The target is the quinol monooxygenase YgiN from Bacteroidota.

Target sequence: MAQQTIVRIVAQATVEPSDWDAFRAMVRETKEIVAREGHERVLTHACYCDPATFQCLIVEAYANEAALLAHLQLIQPLSEKYRVNWQINRLDLLGPYSNETLAALTGNMDEGAWAHYEIQVPTE

Starting minibinder sequence: MEKLIKYFYDHLPEEHREEFLKMIKEKKSPTEVIAFLDKYGTKNAEFSINKVLLLAALEEEQKQ

A model of the two together, with the target as the first chain:
């Protein structure tokens, strides 16, 4: 059952160029929060960036949807602190999200800018 | 929850702010509130994150 609860995010984002340094500082502080949350709740959290284009690819995995929500609660004050102007261009959601959370995550995105893949192909 | 409501009030277009507060006061369903924010909100990542958090808070309030 543990594999059936894991939720994952792959997000491609653009950061307003003038906010790049603030974005990097926000990411550094997010890593500190993730360390405190612990690996059992936040399985993966990595932000890969291209400073020439201000594009980022963010890869996240959480033990379950509740862990994702707790993570968002913990990082929300960083949004107020750094006030980074950035936008998610593409969002791939993997695993068993509730319909309400899917709708909230994707409702302001263009059609075709997101996809949901609920089922992981078993390796054994 | 009051902090999230203030955030959305401050970040919605001025002409939609009072309707948002009315929806909250009238205890409109979480789905209705999120749809309103989708219609009049922004694509900023902070806005999107706070939208998910508001959904969770409204759903928790409904259980009480």
């Amino acid at each position: 059952m543990a594999q059936q609860t894991i939720v994952r995010i792959v997000a491609q984002a653009t950061v307003e160029p003038s906010d790049w340094d603030a974005f990097r500082a926000m990411v550094r502080e997010t890593k500190e929060i993730v360390a405190r949350e612990g690996h059992e709740r936040v399985l993966t959290h990595a932000c890969y960036c291209d400073p020439a284009t201000f594009q980022c690819l963010i890869v996240e995995a959480y033990a379950n949807e509740a862990a994702l929500l707790a993570h968002l609660q913990l990082i929300q004050p960083l949004s107020e602190k750094y006030r980074v102007n950035w936008q998610i261009n593409r969002l791939d959601l993997l695993g068993p999200y509730s319909n309400e959370t899917l709708a909230a995550l994707t409702g302001n995105m263009d059609e075709g800018a997101w996809a949901h893949y609920e089922i992981q192909v078993p390796t054994e | 929850m009051e902090k999230l409501i203030k955030y959305f009030y401050d970040h919605l277009p001025e002409e939609h702010r009072e309707e948002f507060l009315k929806m909250i006061k009238e205890k409109k369903s979480p789905t209705e509130v999120i749809a309103f924010l989708d219609k009049y909100g922004t694509k900023n990542a902070e806005f999107s994150i706070n939208k998910v958090l508001l959904l969770a808070a409204l759903e928790e309030e409904q259980k009480q």

All structures and binding outcomes described here are computational predictions, and none comes from an experiment.

## Mutant 1: Y40H+E59Q

The Y40H+E59Q mutant is predicted to gain affinity over the starting design. Binder Glu59, on helix 4, lies against target Glu100, putting like charges side by side. Glutamine is similar in size but neutral, and only grazes Glu100. Position 40, on helix 3, has no lasting target contact as either tyrosine or histidine. Elsewhere, binder Asp38 gains a hydrogen bond to the target's Asn108 backbone, and binder Glu46 a salt bridge to Arg83.

Relief of charge repulsion is a plausible explanation, though neither substitution is tested alone. Both carry forward into the parent sequence, the best design so far, on which the next mutant is built.

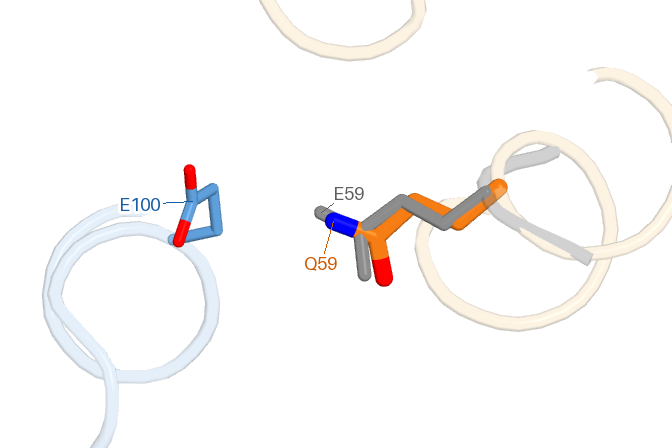
Close-up of E59Q beside target Glu100, with the old side chain gray, the new one orange and the target blue. The close-ups each come from a single predicted structure, whose polar contacts are dashed; the text counts only contacts that most of the models share.

## Mutant 2: K43L+K51A

For K43L+K51A, the predicted consequence for complex formation is a large loss. In the binder's loop, Lys43 rests on target Gln87 and forms a salt bridge with Asp110, whereas leucine lies against Asn108 and Met109. On helix 4, Lys51 donates hydrogen bonds to target Asn108 and the Ala104 backbone; alanine keeps only a nonpolar contact with Ala104. Hydrogen bonds from binder Asn44 to target Asn85, and between the backbones of binder Ala45 and target Trp86, also disappear. Stripping out these polar links probably does the damage, and the parent sequence stays.

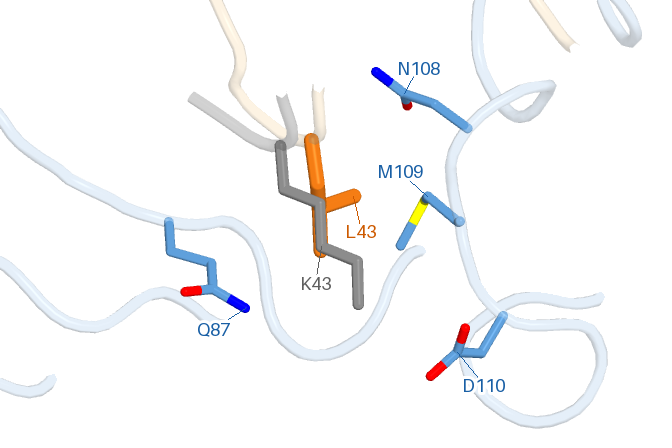
K43L with target Gln87, Asn108, Met109 and Asp110.

## Mutant 3: I49R

The computed binding outlook for I49R is positive. Ile49, on binder helix 4, touches target Leu72, and arginine keeps that contact while reaching Trp86. Its long aliphatic stem and flat guanidinium group suit a surface of leucine and tryptophan, which may explain the gain. Binder helix 1 also engages, with Leu4 against target Gln76 and Tyr7 against Ser79 and Glu80. The recently gained Asp38 and Glu46 interactions go, as does the contact of binder Ile34 with target Ala104. I49R joins the parent sequence.

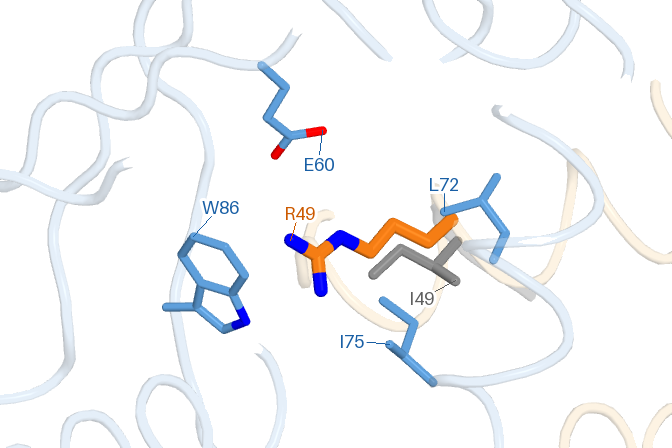
I49R with target Glu60, Leu72, Ile75 and Trp86.

## Mutant 4: D38N

The D38N mutant is expected to keep about the affinity of the parent sequence. Asp38, on binder helix 3, sits against target Gly107. Asparagine stays there and, being a donor, adds a hydrogen bond to the target's Ala103 backbone. Losses elsewhere may offset this, including the hydrogen bond from binder Asn50 to target Ser79. The substitution is not kept.

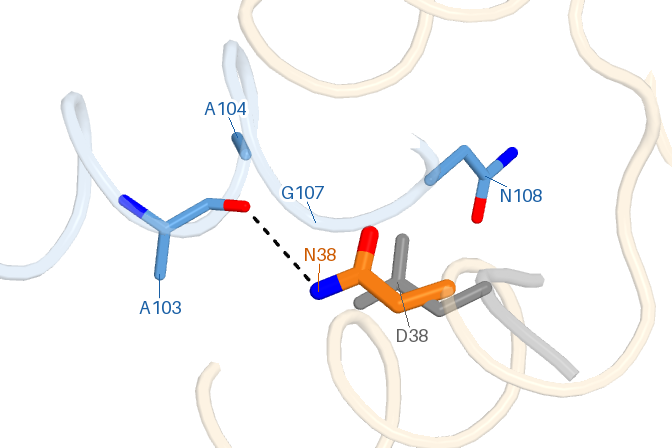
D38N with target Ala103, Ala104, Gly107 and Asn108.

## Mutant 5: T42H

The modelled effect of T42H on complex formation is a large loss. This binder loop residue bonds to target Asn108 through its backbone, and histidine does the same, so the local contacts do not explain the result. Farther off, binder Leu4 and Tyr7 lose their hold on the target. Perhaps replacing the small, branched threonine alters the loop and the way the binder sits. Thr42 is retained.

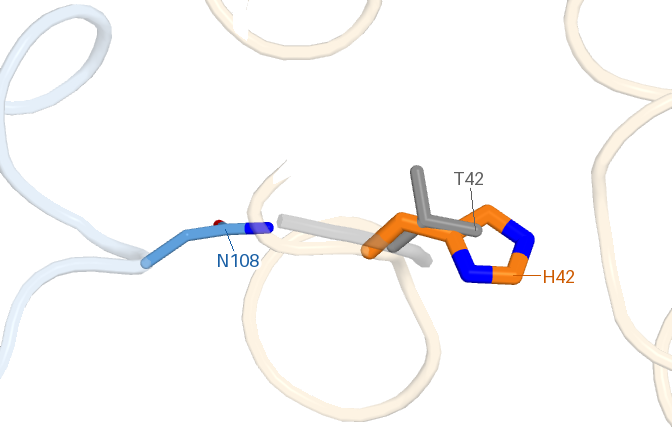
T42H beside target Asn108.

## Mutant 6: N44H+N50Q

For N44H+N50Q, the predicted binding outlook is strongly negative. Asn44, in the binder loop, hydrogen bonds to target Asn85 and the Val84 backbone; histidine holds on to Asn85 but loses Val84. On helix 4, lengthening Asn50 to glutamine moves its hydrogen bond from target Ser79 to Gln76. Binder Leu4 and Tyr7 again disengage. The shorter side chains may match the spacing of their partners better, though the two effects cannot be separated. Neither substitution is kept.

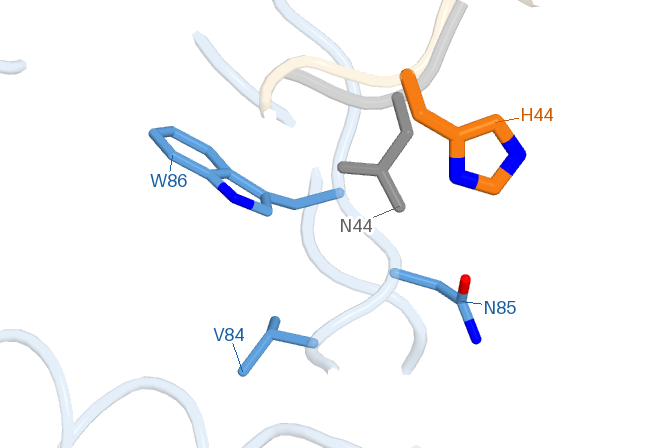
N44H with target Val84, Asn85 and Trp86.

## Mutant 7: L4E

The L4E mutant is predicted to bind about as well as the parent sequence. Leu4, on binder helix 1, leans on target Gln76, while glutamate finds no stable partner. Gln76 instead gains a hydrogen bond with binder Asn50, and the contacts of binder Tyr7 with target Glu80 and binder Lys43 with the Asn108 backbone lapse. The leucine contact appears dispensable, but with no gain the parent sequence is unchanged.

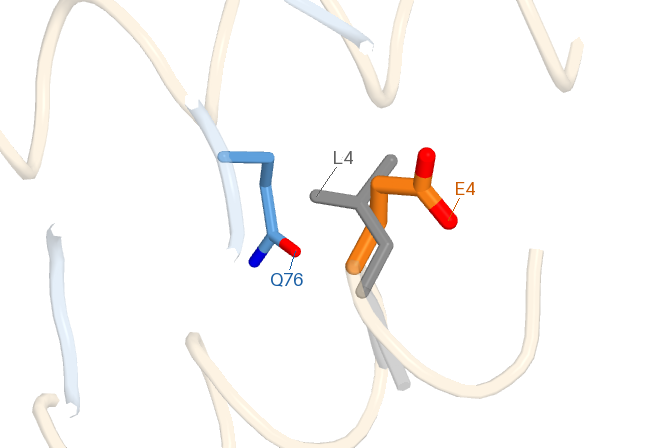
L4E beside target Gln76.

## Mutant 8: K43R

K43R makes essentially no difference to predicted complex formation. In the current parent sequence, loop residue Lys43 lies along target Gln87 and hydrogen bonds to the Asn108 backbone. Arginine preserves the Gln87 contact and trades the hydrogen bond for a salt bridge with target Asp110. Either long, positive side chain seems to serve here, and lysine stays.

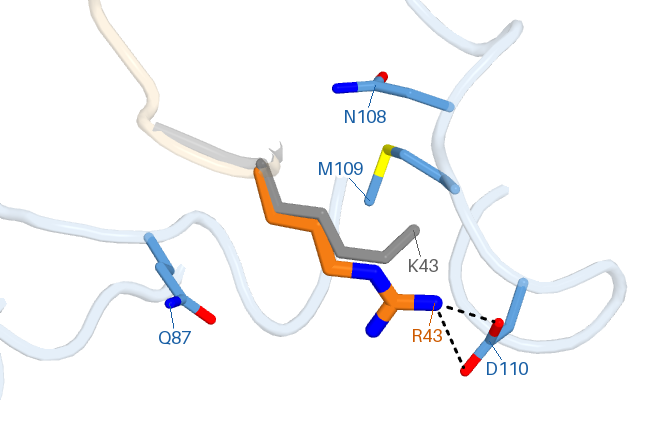
K43R with target Gln87, Asn108, Met109 and Asp110.

## Mutant 9: L53Y

The modelled binding outlook for L53Y is very poor. Leu53, on binder helix 4, nestles against Leu72, Gln73 and Gln76 of a target helix. With tyrosine, the binder cannot be placed reliably, so there are no new contacts to interpret. A reasonable inference is that the longer, rigid ring does not fit where the helices meet. Leucine is retained.

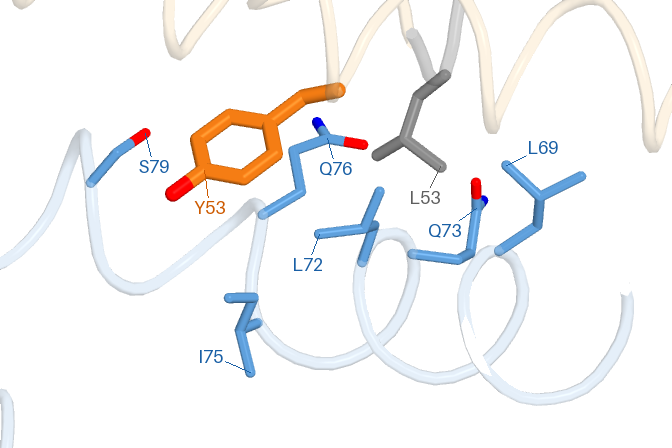
L53Y with target residues including Leu72, Gln73 and Gln76.

## Mutant 10: Y7R+A45I

The Y7R+A45I mutant is predicted to lose a great deal of affinity. On binder helix 1, Tyr7 covers target Ser79 and Glu80; arginine instead hydrogen bonds to Gln76 and pairs with the charge of Glu80. On helix 4, isoleucine keeps the contacts of Ala45 with target Trp86 and Ile88 but loses the main-chain hydrogen bond to Trp86. Binder Thr42 and Lys43 also lose their bonds to target Asn108.

A branched side chain at position 45 may hold the backbones apart, although Y7R could contribute despite its salt bridge. Both are dropped.

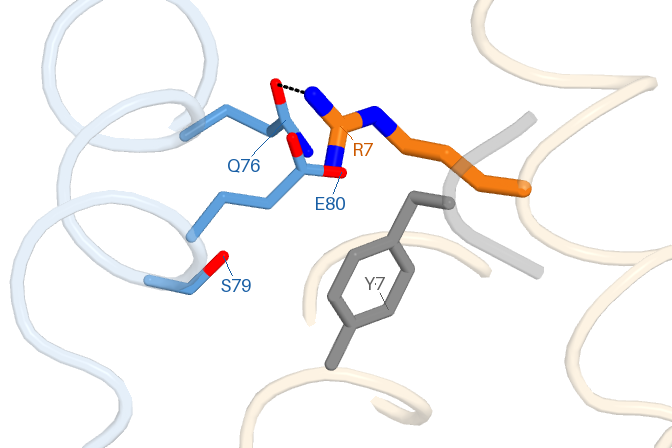
Y7R with target Gln76, Ser79 and Glu80.

## Mutant 11: D38Q+T42Y

For D38Q+T42Y, the computed consequence for complex formation is a loss. On binder helix 3, Gln38 keeps the aspartate's contact with target Gly107, and also touches Asn108 and bonds to it through the binder backbone. In the loop, however, Tyr42 gives up the threonine's backbone bond to Asn108 and has no consistent partner, while neighbouring Lys43 loses its own bond there. The new contacts apparently fail to compensate for a disturbed loop, and the parent sequence stands.

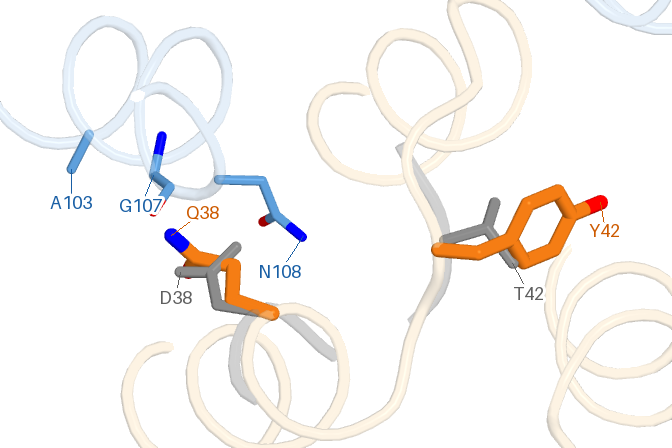
D38Q+T42Y with target Ala103, Gly107 and Asn108.

## Mutant 12: N44G+S48D

Predicted binding prospects for N44G+S48D are much worse. Glycine removes the hydrogen bonds of binder Asn44 to target Val84 and Asn85, and probably loosens the loop. On helix 4, Ser48 only brushes target Ala104 and Asn108. Aspartate also skims Leu105 and Met109, bringing a charge near nonpolar side chains without gaining a bond. Binder Leu4 and Tyr7 lose contact too. Either substitution could be costly, and neither is kept.

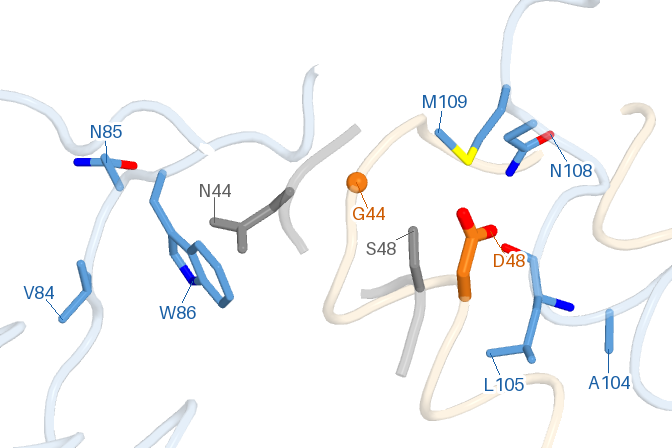
N44G+S48D with target residues including Val84, Asn85, Leu105 and Asn108.

## Mutant 13: A45F+K51Y

The A45F+K51Y mutant is expected to bind far more weakly. In the parent sequence, Ala45 on helix 4 tucks against target Trp86 and Ile88 and pairs with the Trp86 backbone, while binder Lys51 bonds to the target's Ala104 backbone. The mutant yields no trustworthy arrangement of the complex. Aromatic rings may be too bulky for these close approaches, but the blame cannot be apportioned. The parent sequence is unchanged.

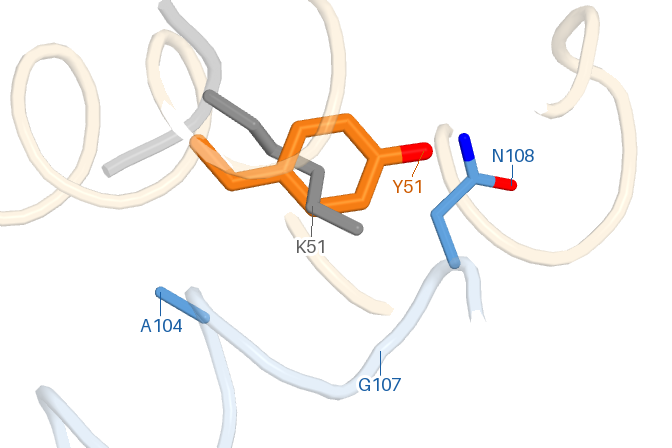
K51Y with target Ala104, Gly107 and Asn108.

## Mutant 14: R49E+K51G

R49E+K51G brings a large predicted loss in complex formation. Both positions lie on binder helix 4, where Arg49 meets target Leu72 and Trp86, and Lys51 meets target Ala104. How the mutant docks is uncertain, so any explanation rests on chemistry. Glutamate is shorter than arginine and opposite in charge, while glycine removes a hydrogen bond donor and tends to destabilize helices. Both are discarded.

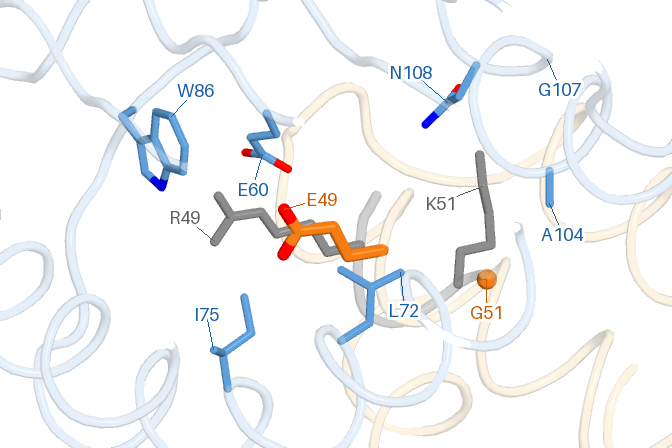
R49E+K51G with target residues including Leu72, Trp86, Ala104 and Asn108.

## Mutant 15: N50D

The computed binding outlook for N50D is negative. Asn50, on binder helix 4, hydrogen bonds to target Ser79, whereas aspartate merely rests against Gln76. Binder Lys51 also loses its packing against target Ala104. Since the shape hardly changes, the likely cause is the missing amide donor or the new negative charge beside a target helix that carries Glu80. Asparagine stays.

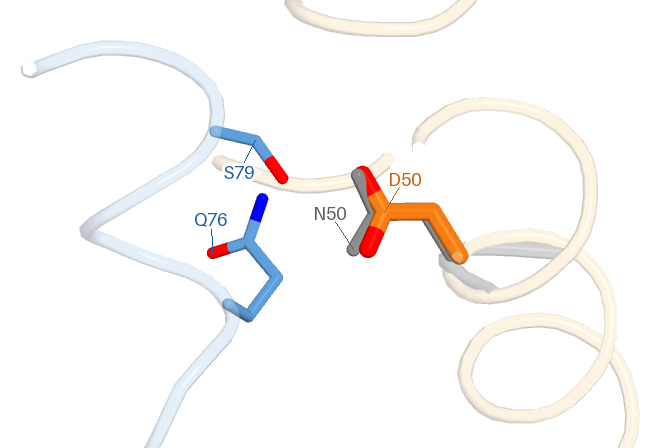
N50D with target Gln76 and Ser79.

## Mutant 16: N50Y+K51L

The N50Y+K51L mutant is predicted to suffer a large drop in affinity. In the parent sequence, these neighbours on helix 4 hydrogen bond to target Ser79 and the Ala104 backbone, respectively. No dependable binding geometry emerges for the mutant. Leucine cannot replace the lysine's bond, and tyrosine is probably too long to reproduce the asparagine's. Neither carries forward.

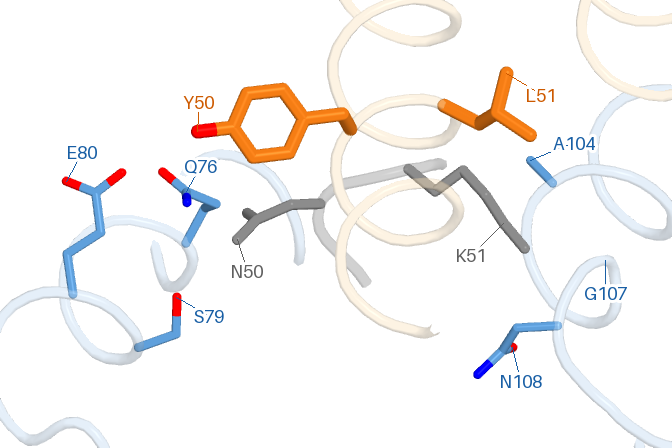
N50Y+K51L with target residues including Gln76, Ser79, Ala104 and Asn108.

## Mutant 17: E46D+S48T

For E46D+S48T, the predicted consequence for complex formation is a gain. Glu46, on binder helix 4, touches target Met26, Ser79 and Trp86 and hydrogen bonds to Ser79 and Trp86. The shorter aspartate keeps only the Ser79 contact and the Trp86 bond. Where binder Ser48 hardly reaches the target, threonine settles against Leu105 and hydrogen bonds to Asn108. Binder Ile34 regains target Ala104, while binder Asn44 loses its bond to Asn85.

Threonine's methyl and hydroxyl groups seem well matched to this mixed surface, though its contribution is not isolated. Both substitutions enter the parent sequence.

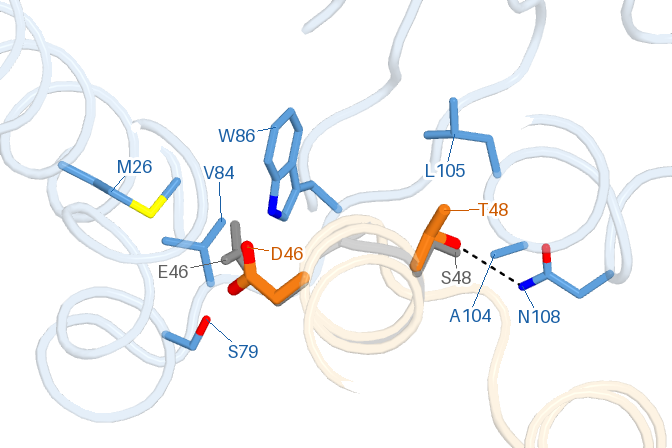
E46D+S48T with target residues including Ser79, Trp86, Leu105 and Asn108.

## Mutant 18: K51V+Q59H

The modelled binding outlook for K51V+Q59H is unfavorable. On binder helix 4, valine still touches target Ala104 but cannot make the hydrogen bonds of Lys51 to that backbone and to Asn108. Farther along, His59 lies against target Glu100 and bonds to it, where glutamine makes only glancing contact. Binder Asn50 switches from target Ser79 to Gln76, and binder Tyr7 leaves Ser79. Losing the lysine's bonds plausibly outweighs the histidine's new one, and neither substitution is kept.

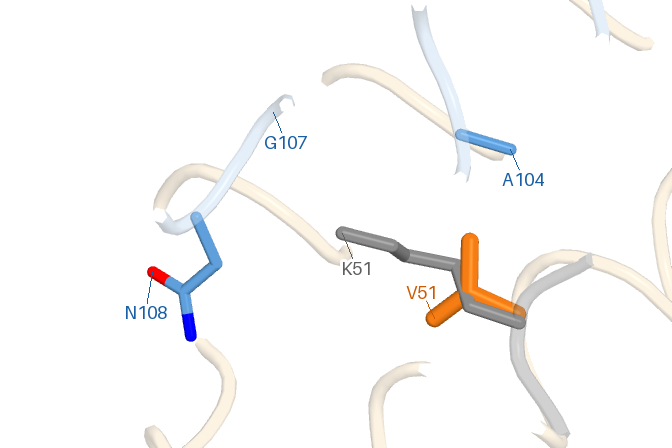
K51V with target Ala104, Gly107 and Asn108.

## The resulting design

The best design is mutant 17, which carries Y40H+E46D+S48T+I49R+E59Q. It is predicted to bind far better than the starting design, and its interface is modelled with confidence.

Final sequence: MEKLIKYFYDHLPEEHREEFLKMIKEKKSPTEVIAFLDKHGTKNADFTRNKVLLLAALQEEQKQ

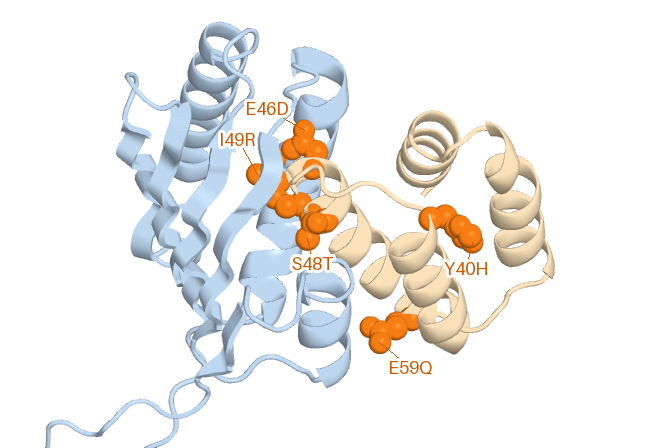
The whole final complex, with the target pale blue, the binder pale orange and the side chains that differ from the start as orange spheres.

## What this target wants

The predictions favor an interface carried by binder helix 4. Its aliphatic Val52, Leu53, Leu55 and Ala56 cover a target surface that includes Leu69, Leu72, Ala104 and Leu105. A long arginine at position 49 spans target Leu72, Ile75 and Trp86, and is the only substitution to give a predicted gain on its own. A small alanine at 45 appears to allow backbone pairing with target Trp86.

Around this core, the models favor polar side chains of suitable reach: aspartate at 46 for target Trp86 together with threonine at 48 for Leu105 and Asn108, asparagine at 50 for Ser79, and lysine at 51 for Ala104 and Asn108. Neutral glutamine at 59 seems preferable to an acid beside target Glu100. In the binder loop, they favor Thr42, Asn44 and either lysine or arginine at 43, while positions 4 and 38 tolerate some change.

The predictions argue against aromatic rings at binder positions 42 and 53 and against aspartate at 50. With less certainty, because the evidence comes from paired substitutions, they also discourage bulk at 45, acids at 48 or 49, and replacing Lys51, since every mutant lacking it fares worse.